Shaping a nanobody against an SCP2 domain from Nitrospirota

The target is an SCP2 domain-containing protein from an unclassified Nitrospirota bacterium, possibly just one domain of the full protein. The site is mostly helical, with neighboring loops and a little strand, and mixes hydrophobic and polar side chains. The binder is a 117-residue nanobody, numbered sequentially rather than by an antibody scheme. All structures and binding changes here come from computation, not experiment.

Target sequence: MTVIELGIGTEENGLANIFFELIRQNIERIPEKINDLQRLNATVGFFANDIDVSALLRFQNGQLIIDGKISEEPEIKIIADSETILNLSRIRIIAGLPYYFDETGRDIINRLFAGRLKIKGLFAHPIKLTRLTRIMSVM

Starting nanobody: QVQLVESGGGLVQAGDSLRLSCAASGRTSGTYRMGWFRQAPGKERERVASISPLLGTTDYADSVKGRFTISRDNAKRTLYLQMNTLKPEDTAVYYCAASLLTGAKYWGQGTQVTVSS

Here is the predicted structure of the unmutated complex.
Amino acid sequence: MTVIELGIGTEENGLANIFFELIRQNIERIPEKINDLQRLNATVGFFANDIDVSALLRFQNGQLIIDGKISEEPEIKIIADSETILNLSRIRIIAGLPYYFDETGRDIINRLFAGRLKIKGLFAHPIKLTRLTRIMSVM
Amino acid sequence: QVQLVESGGGLVQAGDSLRLSCAASGRTSGTYRMGWFRQAPGKERERVASISPLLGTTDYADSVKGRFTISRDNAKRTLYLQMNTLKPEDTAVYYCAASLLTGAKYWGQGTQVTVSS
Repeated sequence: MTVIELGIGTEENGLANIFFELIRQNIERIPEKINDLQRLNATVGFFANDIDVSALLRFQNGQLIIDGKISEEPEIKIIADSETILNLSRIRIIAGLPYYFDETGRDIINRLFAGRLKIKGLFAHPIKLTRLTRIMSVM
Repeated sequence: QVQLVESGGGLVQAGDSLRLSCAASGRTSGTYRMGWFRQAPGKERERVASISPLLGTTDYADSVKGRFTISRDNAKRTLYLQMNTLKPEDTAVYYCAASLLTGAKYWGQGTQVTVSS
């Protein structure tokens, strides 16, 4: 049974394809991440604003479909330059929680305060964002 | 929009080492994977090694595992291929490639590596 699938508009979208590879690889290496996938029901849009590339992650009923276009309004939007978006996957998970006090974590927090990283839905969806971070972290 | 320039090729003897460099310039933002490919005379181009900082992985063709090492210096925007214990079958033109989040893929012009027995 396929848990993670590429959806529409992905054939020339590197962001969608690398997210597919990232999450599939993460779950293969750390099978416990499937629990976060099964518990997450959300739509998350990633917008790389320096290169005008976007991807939509649709988590539903223990499955993930990744679209290479914004096929519906996401409830969580992550907007940043491409370097920042790729670096989000390097946030460490310590004791099940994102760790923000190393070099990578501090840089991400600084970009958020400076407005170079915008997370729409951050306040409304903290548990979903924590699960998303655990699913996507390679650390 | 991305320019890749390889260097460090040459003629060496079997068993020698050689280090290839690939300097990247231009609009490199959104690069998520870089790699080395090679093409021997009369053969199709094959992947030698790749690196993805996002995936936290390096990947190698079976024929070069344990002998070749890919690495990247982010400050210099340079990709390296350290080739140890070279064999005559490693003789090829080596190409640097970069894959971008936009879906675009860029290639260098190649550098010749010749390994004599």

Each mutant is built on, and compared with, the best design so far, which I call the template.

The first replacement is T102→H in CDR3, where the threonine rests against target I51 and V53. Predicted association is disfavored relative to the template, so threonine stays. Histidine only grazes those residues and target E12. A small, branched side chain probably fits this hydrophobic spot better than a polar ring.

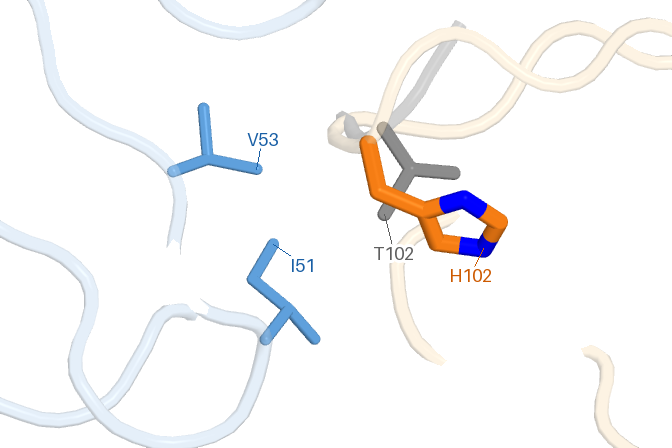
T102→H beside target I51 and V53, with the old side chain gray, the new one orange and target residues blue. Dashes in these pictures mark polar contacts in a single prediction; the text follows the consensus of the predictions, so the two can differ.

Next is S52→I in CDR2, where serine only brushes target I18. The bottom line is improved predicted binding, and this becomes the template. Isoleucine lies against target E21, plausibly covering the carbon portion of that side chain and filling space that serine leaves open.

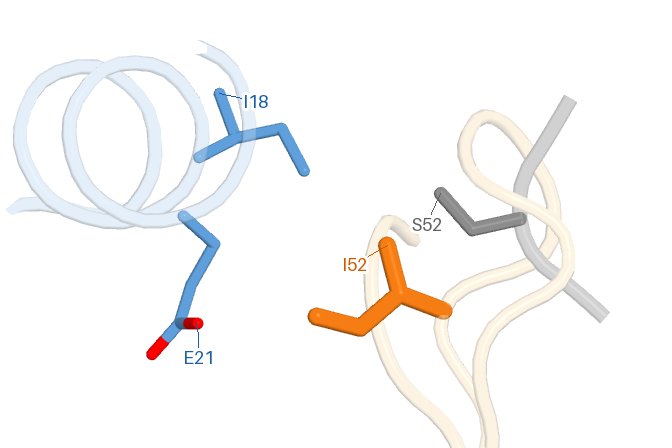
S52→I with target I18 and E21.

Two changes are now made together, Y32→S in CDR1 and L101→Q in CDR3. The tyrosine touches target G14, N17 and I18. The leucine touches target G14, L15 and I51, and its backbone hydrogen-bonds to those of G14 and L15. The computed outcome is a large decline, and neither is kept. No reliable binding pose emerges. Both replacements remove hydrophobic surface, a likely cause, but their effects cannot be separated.

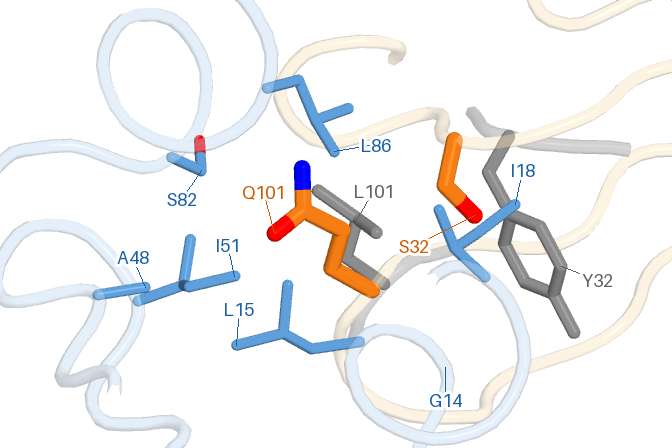
Y32→S and L101→Q near target G14, L15, I18, I51 and L86.

Another mutant pairs T57→Q with L101→R. T57, in CDR2, just reaches target Q25, while L101 has the contacts described above. Predicted recognition of the target is far poorer, so the template stands. Again the complex cannot be modelled with confidence. A charge among hydrophobic neighbors makes arginine the natural suspect, though this pair does not isolate it.

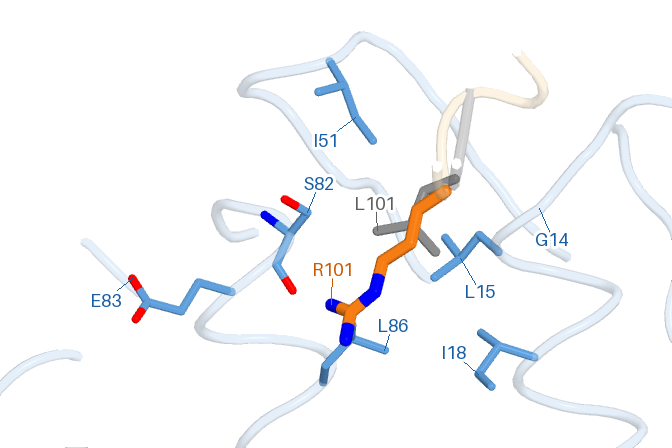
L101→R laid onto the earlier design's pose, near target G14, L15, I18, I51 and L86.

L100→E alters a CDR3 leucine that only skims target G14. Engineered into the template, it roughly preserves predicted binding and is not adopted. Glutamate skims G14 too, suggesting that this side chain is too peripheral for its charge to matter much.

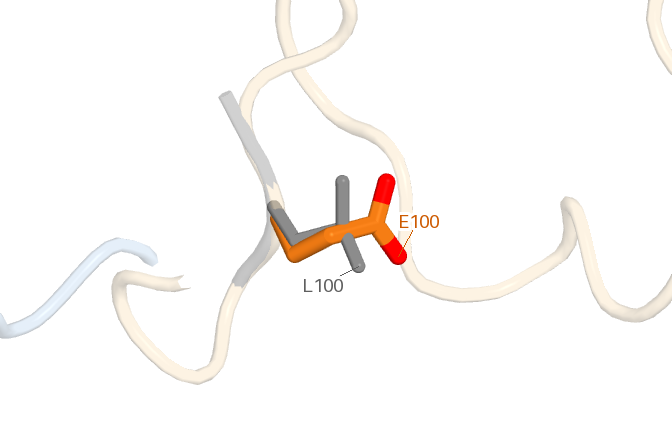
L100→E, with no target residue close enough to draw.

G30→I is then combined with T57→Q. In the template, G30 of CDR1 has no consistent target contact and T57 lightly touches target Q25. Carrying both, the modelled complex appears more stable, and the pair goes forward. I30 meets target I51, Q57 hydrogen-bonds to target E21, and binder L54 picks up target I18. Added hydrophobic contact and the longer polar reach of glutamine could each help, so neither gets sole credit. Since Q57 is acceptable here, suspicion for the earlier collapse falls further on L101→R.

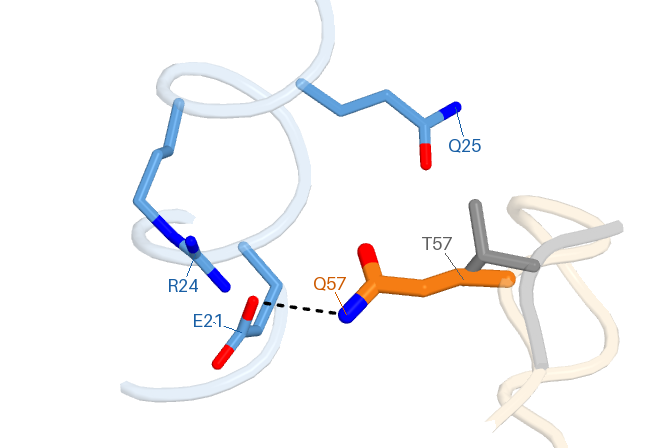
T57→Q with target E21, R24 and Q25.

I52→S restores the original serine where isoleucine now contacts target I18 and E21. Predicted association is strongly disfavored, and isoleucine remains. Serine makes no lasting contact. Binder L55 and Q57 both lose target E21, and L101 no longer nestles against target G14, although L55 gains target V138. I52 therefore seems to support its neighbors as well as making contacts of its own.

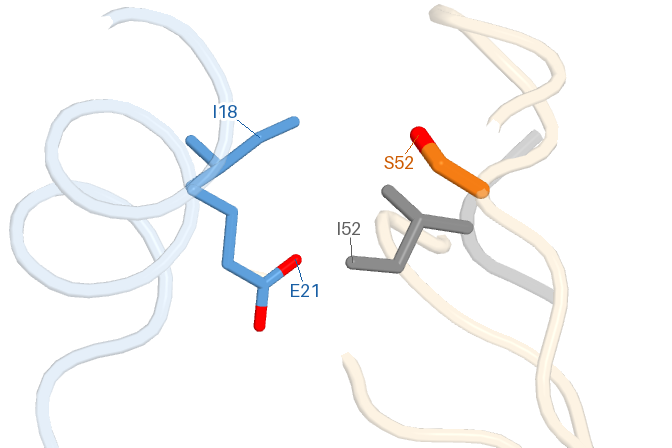
I52→S with target I18 and E21.

L100→A shortens the leucine that grazes target G14. The bottom line is essentially unaffected predicted binding, so the template keeps leucine. Alanine grazes G14 as well. Contacts shuffle elsewhere, with binder R27 hydrogen-bonding to the backbone of target D50 and I30 losing target I51, for example, but to no net effect. Together with the glutamate result, this suggests side chain 100 contributes little.

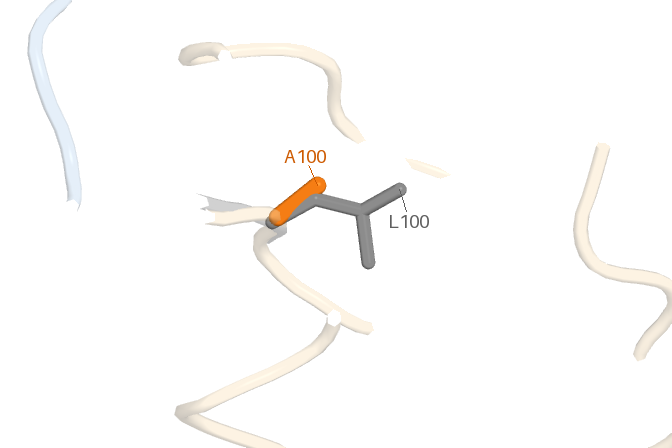
L100→A, with no target residue near enough to show.

The next change is twofold, T31→I and I52→N. T31 in CDR1 has no regular target contact, whereas I52 sits against target I18 and E21. The predicted outcome is a steep decline, and both are dropped. I31 finds no steady partner either. N52 hydrogen-bonds to E21 but gives up the hydrophobic contact with I18. Binder Q57 switches from target E21 to Q25, and I30 moves from target I51 to S82 and L86. Given the serine result, a new hydrogen bond probably cannot make up for losing isoleucine, although T31→I may contribute.

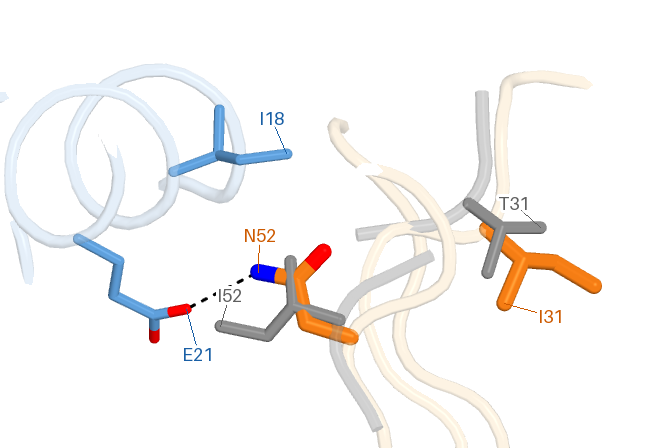
T31→I and I52→N, shown with target I18 and E21.

Y32→L replaces the ring that lies against target G14, N17 and I18. In this mutant, computed recognition is about the same, and tyrosine is retained. Leucine keeps N17 and I18 but not G14. Binder L101 gains target I18, while I30 loses target I51. An aromatic ring thus looks optional, provided a reasonably large hydrophobic side chain remains.

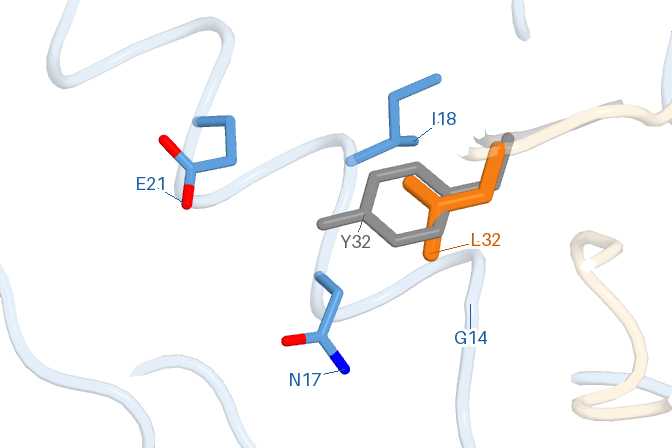
Y32→L with target G14, N17, I18 and E21.

L101→F enlarges a residue that currently touches target G14, I51 and L86, with a backbone hydrogen bond to G14. Engineered into the template, it is predicted to loosen binding and is set aside. Phenylalanine keeps that bond and the G14 and L86 contacts but trades I51 for target I18, which binder I52 loses. The ring may disturb the fit around I18 in this particular template.

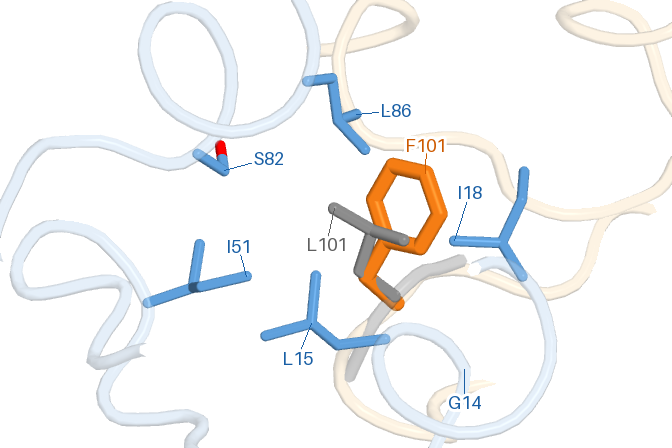
L101→F among target G14, L15, I18, I51, S82 and L86.

I52→L swaps the isoleucine against target I18 and E21 for its isomer. The modelled complex appears less stable than the template, so isoleucine stays. Leucine touches the same residues. Nearby, target I18 passes from binder L54 to L55, and L101 gains target L15. These contacts do not clearly explain the loss, but branching close to the backbone may give isoleucine the better fit.

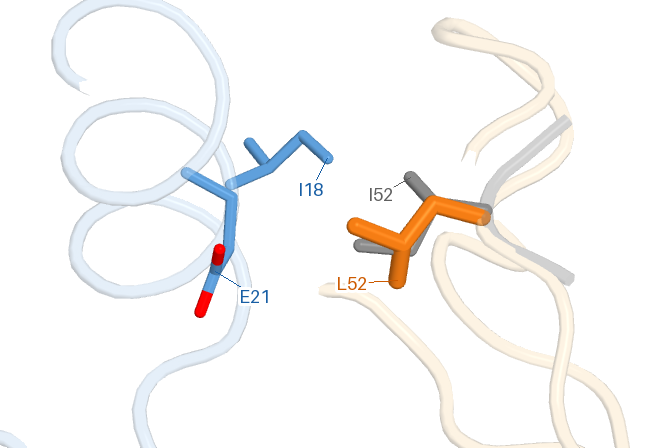
I52→L with target I18 and E21.

L55→K changes a CDR2 leucine that leans on target E21 and L22 and hydrogen-bonds through its backbone to target Q25. Predicted association is heavily disfavored, and the template is unchanged. Lysine touches target L22 and V138 and hydrogen-bonds to Q25 and N26, but forms no salt bridge with E21. Among other shifts, binder Q57 loses its E21 bond and L54 leaves target I18. Exposed hydrogen bonds, which compete with water, are probably poor compensation for leucine's fit.

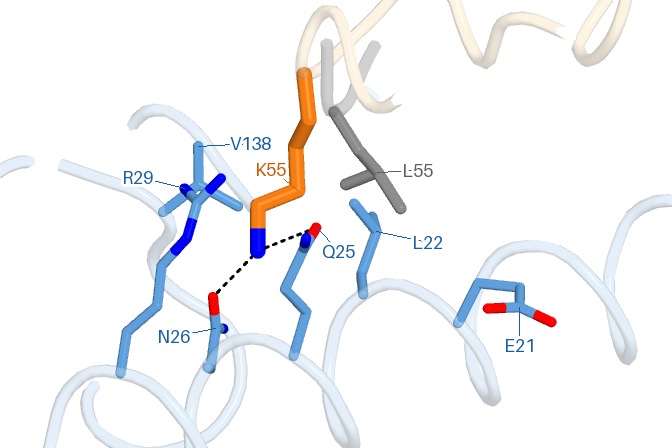
L55→K with target E21, L22, Q25, N26 and V138.

L54→F enlarges the CDR2 leucine touching target I18 and L86. The bottom line is better predicted binding, making this the new template. Phenylalanine keeps those contacts and also lies against target R90, while its backbone hydrogen-bonds to that residue. The broader ring likely spans this patch more fully, and aromatic faces often sit well against arginine.

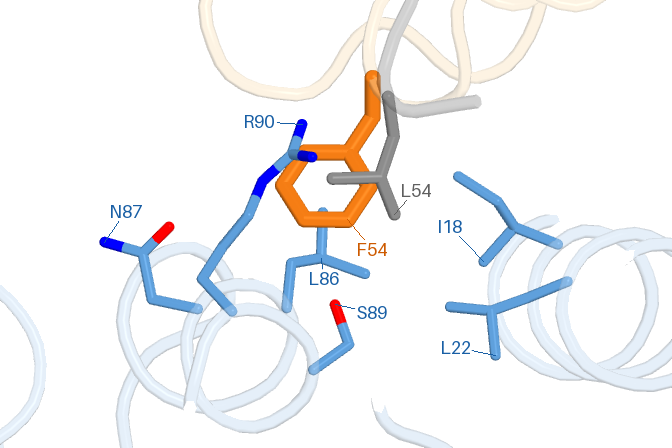
L54→F with target I18, L22, L86 and R90.

The change L101→F is made again, now alongside F54. Here L101 touches target G14 and I51, with backbone hydrogen bonds to G14 and L15. The predicted outcome is no appreciable change, so leucine is kept. F101 contacts target G14, I18 and L86 and retains the backbone bond to G14 but not L15, while binder L55 gains I18. This time I52 does not lose I18, which may be why the ring is tolerated. The effect of a replacement can depend on its surroundings.

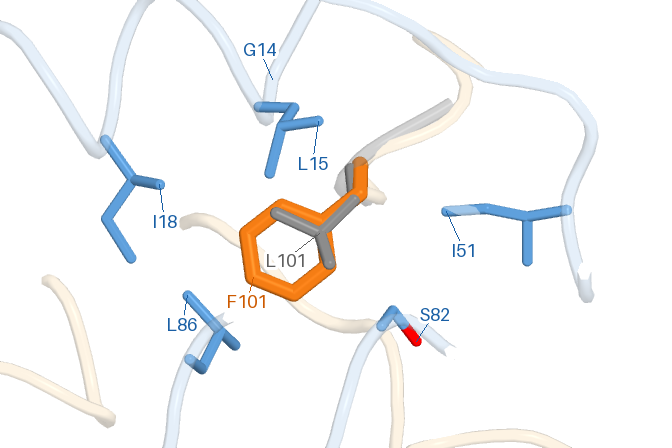
L101→F in the F54 template, with target G14, L15, I18, I51 and L86.

The best design overall carries G30→I, S52→I, L54→F and T57→Q. It is predicted to bind far better than the starting nanobody, and its interface is modelled with confidence.

Final nanobody: QVQLVESGGGLVQAGDSLRLSCAASGRTSITYRMGWFRQAPGKERERVASIIPFLGQTDYADSVKGRFTISRDNAKRTLYLQMNTLKPEDTAVYYCAASLLTGAKYWGQGTQVTVSS

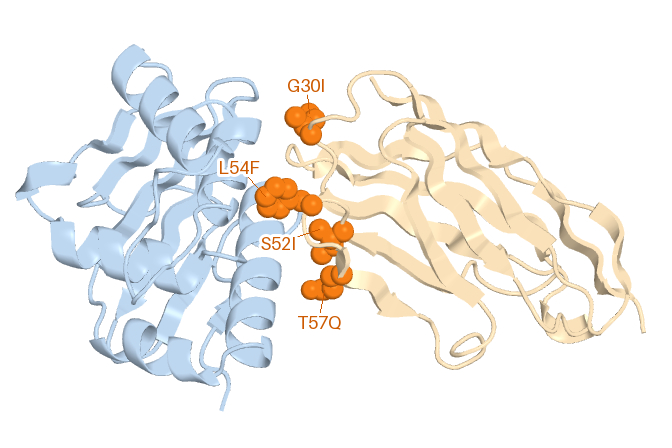
The whole final complex, with the target pale blue, the binder pale orange and side chains that differ from the start as orange spheres.

For this target, the predictions favor well-fitted hydrophobic side chains edged by polar contacts. In binder CDR2, that means isoleucine at 52 over target I18 and E21, phenylalanine at 54 across I18, L86 and R90, and leucine at 55 against E21 and L22. In CDR3, they favor leucine at 101, backbone-bonded to target G14 and L15, and threonine at 102 against I51 and V53. Position 32 accepts tyrosine or leucine, and 100 is permissive. I30 against target I51 and Q57 bonded to target E21 are favored as a pair. Binder R33 and R27 form modelled salt bridges with target E21 and D50, respectively, though neither was varied.

The predictions argue against serine or even leucine at 52, lysine at 55 and histidine at 102, and phenylalanine at 101 is neutral at best. Polar or charged replacements at 101, serine at 32 and asparagine at 52 also look risky, although each was tried only alongside another change.